Nanobody substitutions against a heme biosynthesis enzyme from Cytophagia

The site on this Cytophagia enzyme of heme biosynthesis posed a problem of mixed chemistry. Its mostly helical surface set leucines and aromatic rings among acidic and basic side chains, so a nanobody had to cover greasy patches while accommodating the charges beside them.

Target, possibly a single domain of the enzyme: MNTQRIEMLKKLVLEDPNDPFYPYALALEYLHTQRAEAMFILRDVMDKHSDYLPSYYQAGLLSIEFGQLEEGQAILEKGIALAQKQNDRKALNELQSLLENI

Starting nanobody: QVQLQESGGGLVQPGGSLRLSCAASGRTDSIRLLSWFRQAPGKEREFVAVASRRTPSTFYADSVQGRFTVSRDDAKNTVYLQMNSLKPEDTAVYYCAILSDGISPSELDYWGQGTQVTVSS

Computed backbone of the complex, before any changes:
């Protein structure tokens, strides 16, 4: 975890609240040391930015690692549908592979 | 995927200056943050500076504030670190790192191989 990058990302979240990348990046910084905080942020990103595909991969994976397999599967299925709608073939393959490994 | 190439490291006397470059190639349209880290012998890697690609925002570690300047050339997908008033404690391997809009761990965070900066006294 890098404290200075986290503080910079917090400022960017405030400066551009309509860009889901900054809260997503903040969640990535928390993934290994503050996993509950990461999940909280990712859920908020999915709620406020339902078309931001990266959040579904990370939130789905993290739900599975928390043992919440039904929720993780549901999140990944939403991500798959979104990847199809966006014609993102690489993301579709990555999400399907993750779901198949549950 | 993104490949990073650092350059510009070397040996310099205290008070001197160096300019580091980091050229990104490959799938560069997803790059969102471009940053510099460094690792001194026997220490953990520490943050130095970051530039946002979509805004003019920059941020620096306290230890380099006022001496180092990060900048970028988006047409060349290159980030620079101008290091002035160098001190022996700035001696480290300097790493370029980017954060992108990738969805899997292999697409999120990319690191260069590092370039050595030595400030001799």
């Amino acid at each position: 975890m890098n404290t200075q990058r986290i503080e910079m990302l917090k400022k960017l979240v405030l400066e551009d609240p309509n860009d889901p990348f900054y809260p997503y990046a903040l969640a990535l910084e928390y993934l290994h040391t503050q996993r509950a905080e990461a999940m909280f942020i990712l859920r908020d990103v999915m709620d406020k930015h339902s078309d931001y595909l990266p959040s579904y991969y990370q939130a789905g994976l993290l739900s599975i690692e928390f043992g919440q397999l039904e929720e993780g599967q549901a999140i990944l299925e939403k991500g798959i549908a979104l990847a199809q709608k966006q014609n993102d073939r690489k993301a579709l393959n990555e999400l399907q592979s993750l779901l198949e490994n549950i | 995927q993104v490949q990073l190439q650092e350059s510009g490291g070397g040996l310099v006397q205290p008070g001197g200056s160096l300019r580091l470059s980091c050229a990104a190639s490959g799938r560069t349209d997803s790059i969102r943050l471009l940053s510099w880290f460094r690792q001194a012998p026997g220490k953990e890697r520490e943050f130095v500076a970051v530039a946002s690609r979509r805004t003019p925002s920059t941020f620096y570690a306290d230890s380099v504030q006022g001496r180092f300047t990060v900048s970028r050339d988006d047409a060349k997908n290159t980030v620079y670190l101008q290091m002035n008033s160098l001190k022996p404690e700035d001696t480290a391997v300097y790493y370029c790192a980017i954060l992108s809009d990738g969805i899997s761990p292999s697409e999120l965070d990319y690191w260069g191989q590092g370039t050595q900066v030595t400030v001799s006294s």

Numbering runs sequentially along each chain, not by an antibody scheme. All structures and binding effects here were computed, and however reasonable they look, none was measured. Each candidate was made from the current lead, initially the starting nanobody, and compared with it.

1. I103→M and P105→Q changed CDR3. I103 had occupied a pocket formed by target L53, P54, Y57, A91 and E94, while P105 had rested on target Y57. Predicted affinity was essentially unchanged, and neither was kept. M103 filled much the same space and reached target L95, whereas Q105 only grazed target L28. The pocket apparently accepted another sizeable hydrophobic side chain.

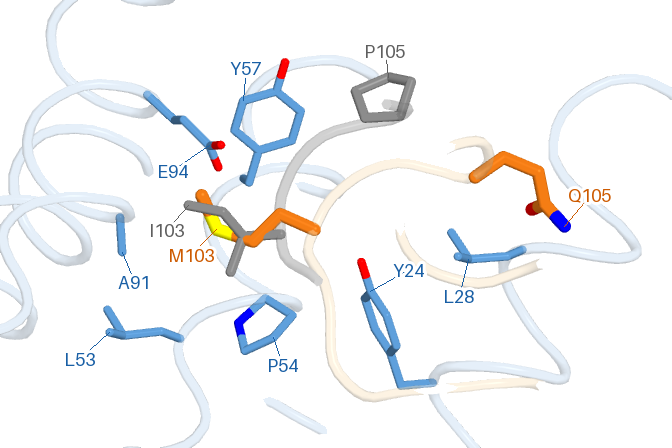
I103→M and P105→Q near target Y24, L28, Y57 and E94, with old side chains gray, new ones orange and target residues blue. Only one of the repeated predictions is pictured each time, with dashes for its possible hydrogen bonds; the text counts only contacts that most of the models share.

2. L33→N in CDR1 was paired with D109→E in CDR3. L33 had lain against target L12 and F21, and D109 had brushed target R5. The candidate underperformed in silico. No reliable pose emerged, but putting a polar amide on a hydrophobic patch was a plausible cost.

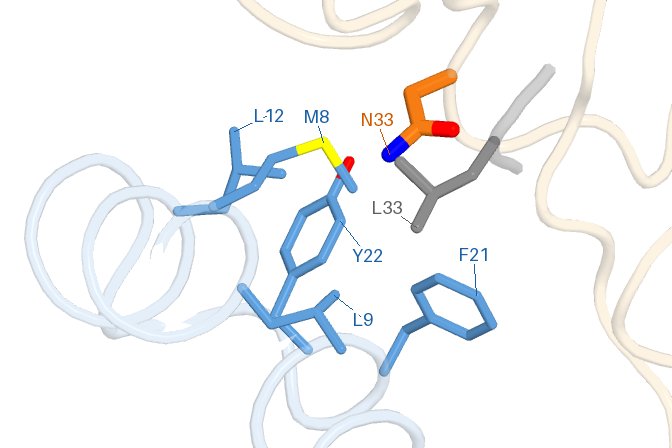
L33→N beside target L12, F21 and Y22.

3. A97→G and I103→F altered a CDR3 residue that had skimmed target R5 and the one filling the Y57 pocket. Predicted affinity held about level, leaving the current lead in place. G97 made no consistent contact, while F103 met target P54, Y57, A91 and E94. The pocket seemed to have room for a ring, without an evident reward.

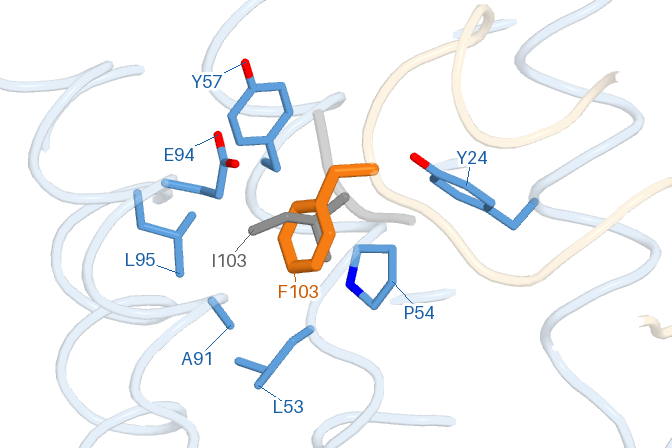
I103→F among target P54, Y57, A91 and E94.

4. S100→H and G102→K enlarged two CDR3 residues. S100 had scarcely reached target F21, and the G102 backbone had hydrogen-bonded to target Y24. Predicted affinity fell. The model could not place this nanobody with confidence. The loop may have needed glycine's flexibility or lacked room for the added bulk.

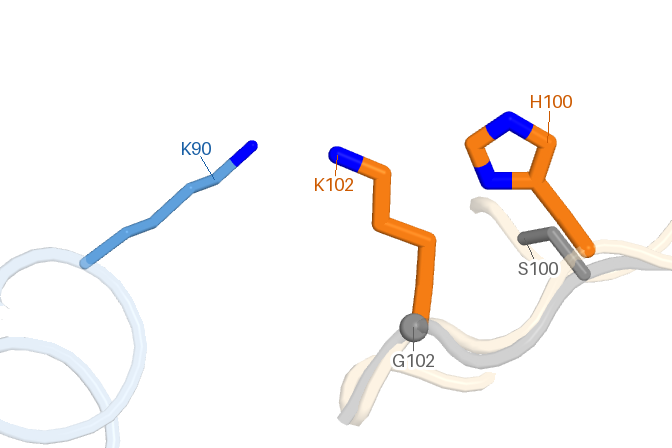
G102→K and S100→H, shown with target K90.

5. S100→A came with L108→Y, also in CDR3. S100 had been marginal to the interface, while L108 had packed against target Y24 and L28. Predicted affinity rose, and this candidate became the current lead. A100 still only brushed target F21. Y108 lay across target A25, L28 and E29, hydrogen-bonding to E29 and the A25 backbone. A ring with a polar tip probably suited this partly greasy, partly acidic spot, although the pairing left the credit uncertain.

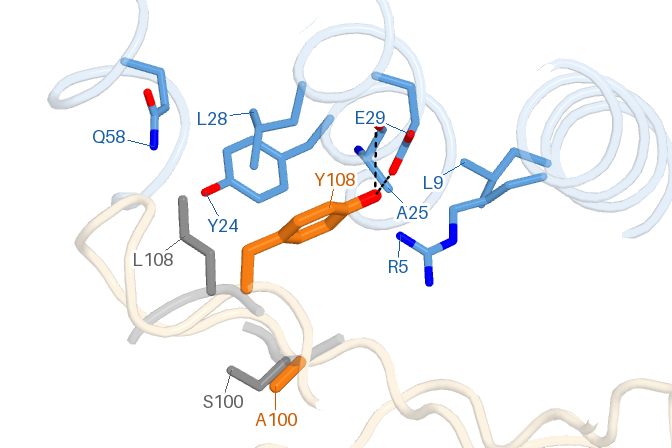
L108→Y and S100→A near target A25, L28 and E29.

6. D101→K reversed a charge in CDR3, and S104→G removed a nearby side chain. D101 had sat against target F21 and Y52, and S104 against target Y57. Predicted affinity decreased sharply. With no dependable pose, the cause stayed open: lysine may have fitted poorly between the target's rings, or glycine may have loosened the loop.

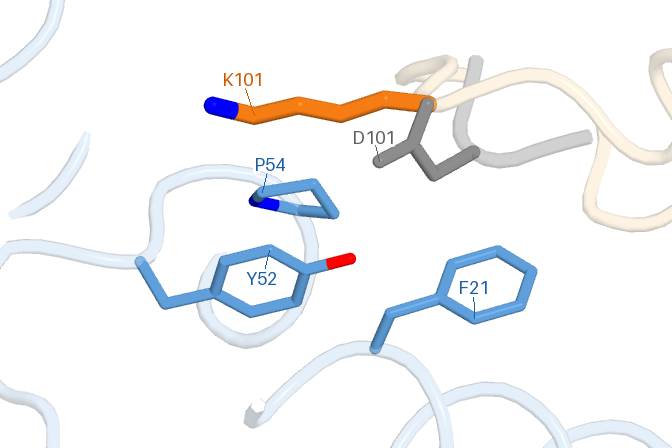
D101→K beside target F21, Y52 and P54.

7. Y108→F removed just the hydroxyl from the residue hydrogen-bonded to target A25 and E29. The candidate underperformed the current lead in silico. F108 packed against target F21, Y24, A25 and L28 but made neither hydrogen bond, and a new salt bridge from binder R54 to target D19 did not compensate. This single substitution suggested that the hydroxyl anchored the ring usefully.

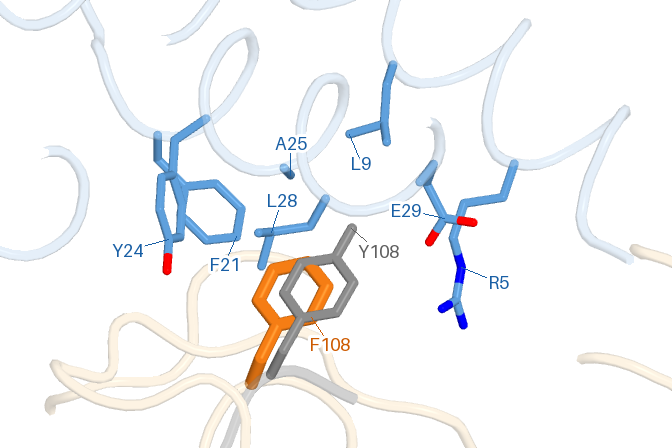
Y108→F near target F21, A25, L28 and E29.

8. S57→H in CDR2 accompanied I103→R. S57 had hydrogen-bonded to target E15, and I103 had filled the Y57 pocket. Predicted affinity decreased. H57 touched E15 without the hydrogen bond, while R103 gave up the pocket for a salt bridge with target D88. An ion pair was probably a poor trade for hydrophobic burial, though either substitution could have contributed.

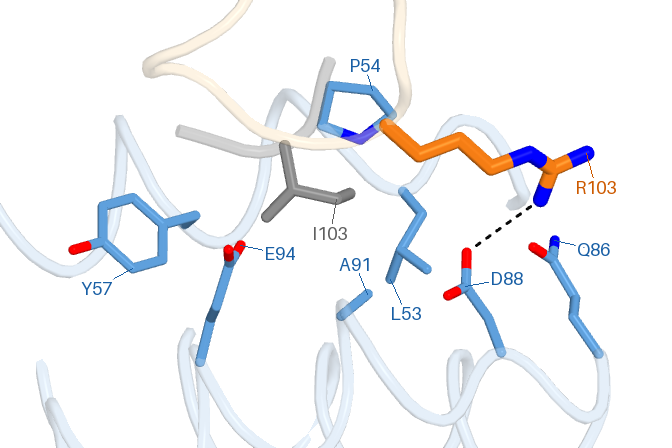
I103→R with target Y57, D88, A91 and E94.

9. A97→K and S104→R added two positive charges to CDR3, where A97 had grazed target R5 and S104 had touched target Y57. Predicted affinity fell steeply. R104 retained the Y57 contact and formed a salt bridge with target E94, but K97 pressed against the positively charged R5. Repulsion and crowding there were the likelier explanation.

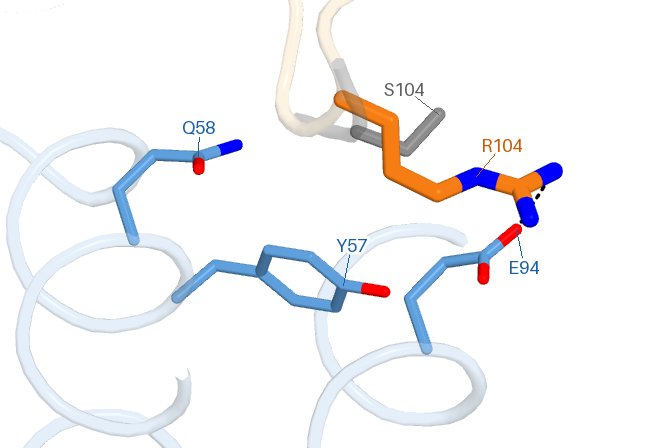
S104→R beside target Y57, Q58 and E94.

10. T55→Y in CDR2 was combined with Y108→H. T55 had made slight contact with target D16, and Y108 had bonded to target A25 and E29. In silico, the pair underperformed. Y55 packed on D16, while H108 touched target Y24 and L28 and hydrogen-bonded to Y24. Histidine was presumably too short to reproduce tyrosine's bonds.

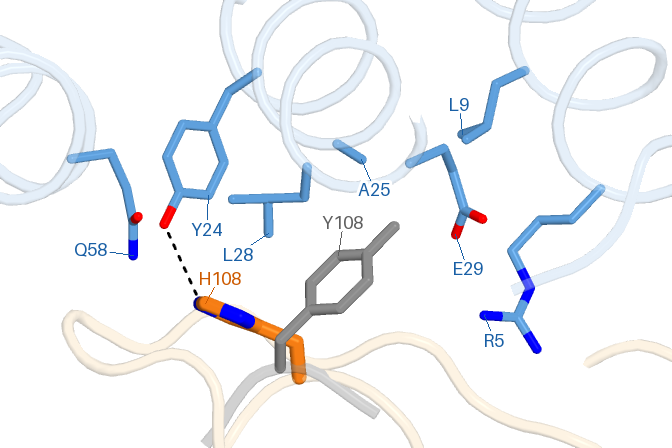
Y108→H near target Y24, A25, L28 and E29.

11. I103→L and Y108→A changed both the pocket residue and the ring lying over target A25, L28 and E29. Predicted affinity fell. L103 preserved most of the pocket contacts, but A108 hardly reached L28, and binder D109 now sat near the like charge of target E29. Losing the tyrosine looked the larger cost.

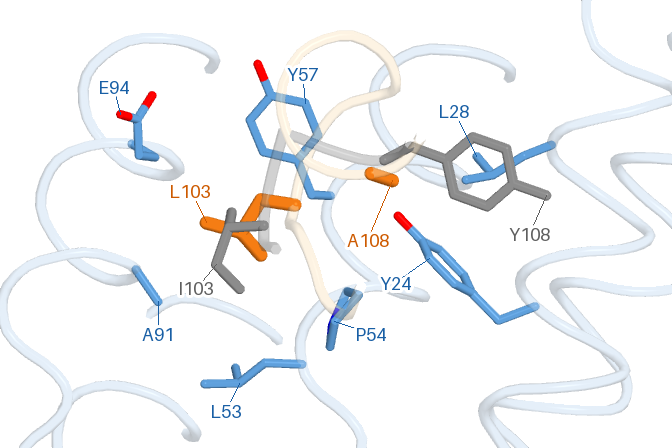
I103→L and Y108→A with target Y24, L28, P54 and Y57.

12. V50→I added a carbon to a CDR2 residue touching target M8, and I103→V took one from the pocket residue. The result was a decrease in predicted affinity. I50 still met M8, whereas V103 kept only target Y57 and A91, and binder F47 lost a backbone hydrogen bond to target Q4. Valine probably underfilled the pocket.

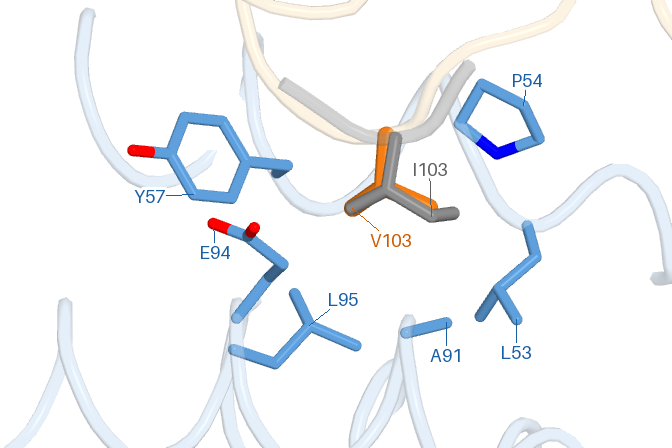
I103→V among target P54, Y57, A91 and E94.

13. L99→Q replaced a CDR3 leucine that had packed against target R5 and F21. This candidate outperformed the current lead in silico and succeeded it. Q99 kept only the R5 contact, so the contacts did not explain the gain. A neutral amide may simply have been a better neighbour for the arginine.

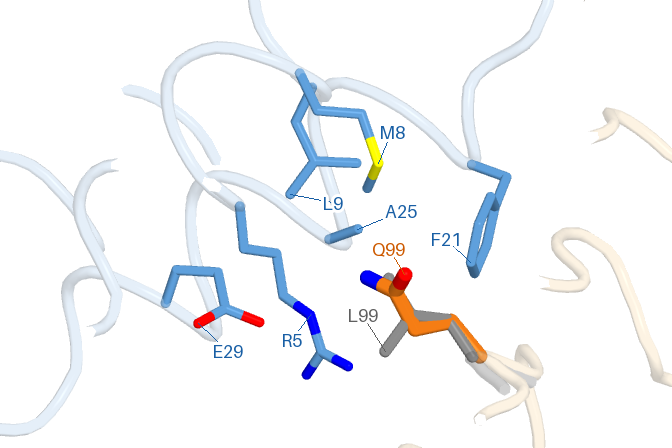
L99→Q near target R5, M8 and F21.

14. F59→V in CDR2 was tested with D109→W. F59 had covered target K11 and L12, and D109 by then formed a salt bridge with target R5. Predicted affinity dropped by a wide margin. V59 touched the same residues, while W109 packed on target R5 and M8 without the charge pairing. Binder S57 also lost its hydrogen bond to target E15, and Q99 its contact with R5. The missing salt bridge and the smaller side chain at 59 may both have mattered.

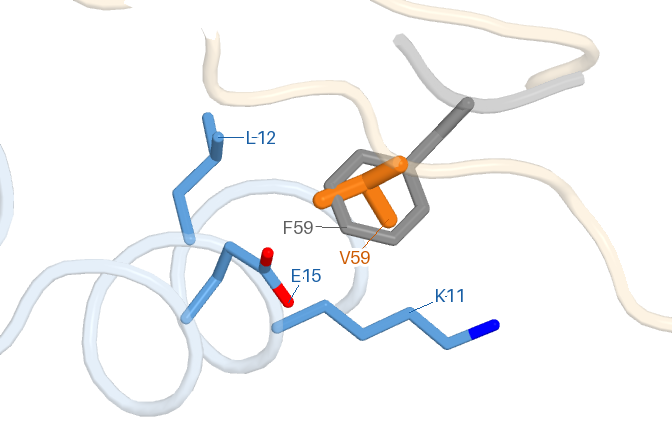
F59→V beside target K11, L12 and E15.

15. S57→K and P105→M replaced the serine bonded to target E15 and the proline resting on target Y57 and Q58. Predicted affinity increased, and both entered the current lead. K57 formed a salt bridge with E15. M105 took over the pocket of target L53, P54, Y57, A91 and E94, with backbone hydrogen bonds to target Q58 and E94. Binder I103 shifted out and bonded through its backbone to target K90. The ion pair, the rearranged loop or both could have supplied the gain.

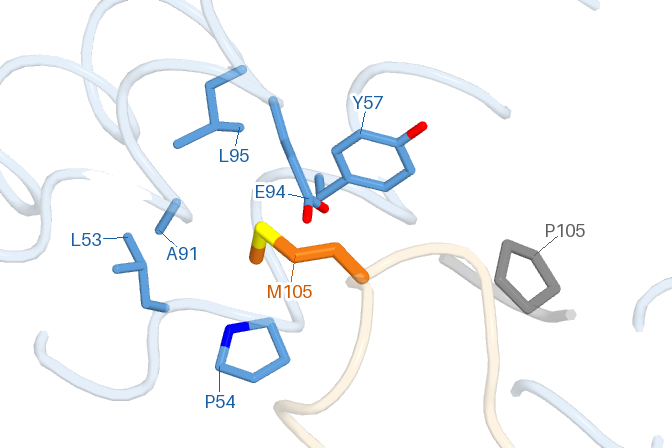
P105→M among target L53, P54, Y57, A91 and E94, with the old binder laid onto the new pose.

16. L33→W and M105→S changed the leucine against target L12, F21 and Y22 and the methionine in the pocket. The candidate heavily underperformed in silico. W33 additionally reached target L9, but binder S52 lost its hydrogen bond to Y22. S105 only skimmed target Y57 and Q58, and binder I103 partly moved back. Poorer pocket filling was a likely cause, perhaps compounded by tryptophan's bulk.

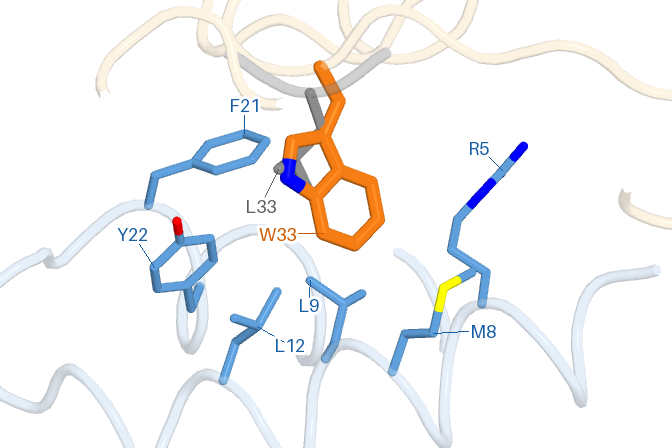
L33→W near target L9, L12, F21 and Y22.

17. S35→L in CDR1 was paired with Q99→Y. S35 had brushed target M8, and Q99 had lain against target R5. A large fall in predicted affinity followed. L35 still scarcely met M8, while Y99 exchanged R5 for target F21. These modest contact changes did not account for so large a loss, though two bulkier residues may have crowded the nanobody's face.

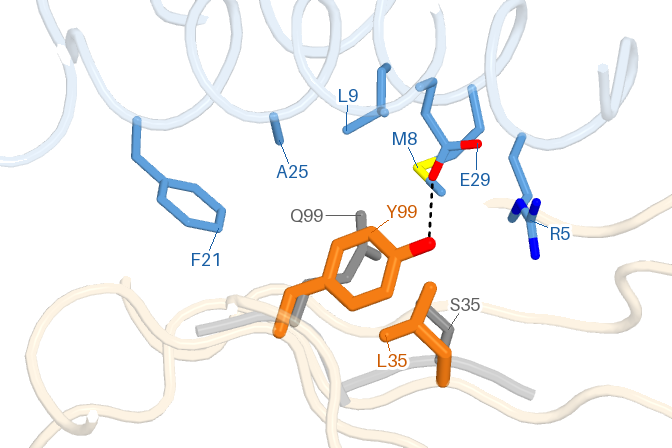
Q99→Y and S35→L with target R5, M8 and F21.

The best design overall was candidate 15, carrying S57→K, L99→Q, S100→A, P105→M and L108→Y. Its predicted affinity was far above that of the starting nanobody, and its interface was modelled with confidence.

Final nanobody: QVQLQESGGGLVQPGGSLRLSCAASGRTDSIRLLSWFRQAPGKEREFVAVASRRTPKTFYADSVQGRFTVSRDDAKNTVYLQMNSLKPEDTAVYYCAIQADGISMSEYDYWGQGTQVTVSS

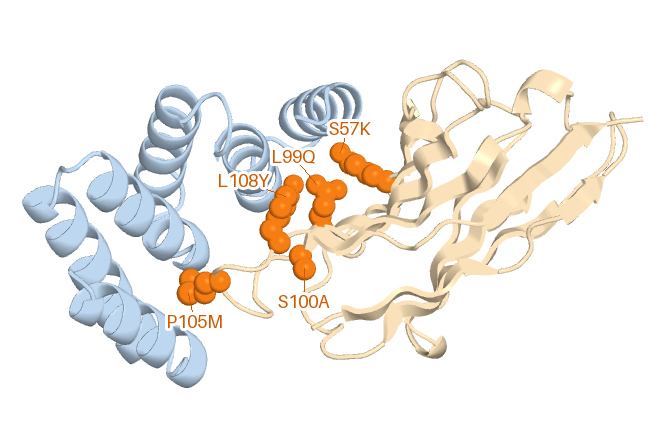
The whole final complex, with the target pale blue, the binder pale orange and side chains that differ from the start as orange spheres.

The predictions favored a sizeable hydrophobic side chain in the pocket around target P54, Y57 and A91, supplied first by binder position 103 and finally by M105. They also favored tyrosine at binder 108, whose hydroxyl reached target E29 and the A25 backbone, and glutamine over leucine at binder 99, beside target R5. These last two preferences were the only ones tested by single substitutions.

Elsewhere, the favored design covered target M8, L12 and F21 with hydrophobic residues, chiefly binder L33, F47, V50 and F59, and set binder D101 against target F21 and Y52. It matched charges through binder K57 with target E15, binder R32 with target D19, and binder D109 with target R5.

On the weaker evidence of paired substitutions, the predictions argued against a small or charged pocket residue, a positive charge next to target R5, and loss of the acid at binder 109. Replacing binder L33, D101 or G102, or adding bulk at binder 35 and 99, also accompanied falls in predicted affinity.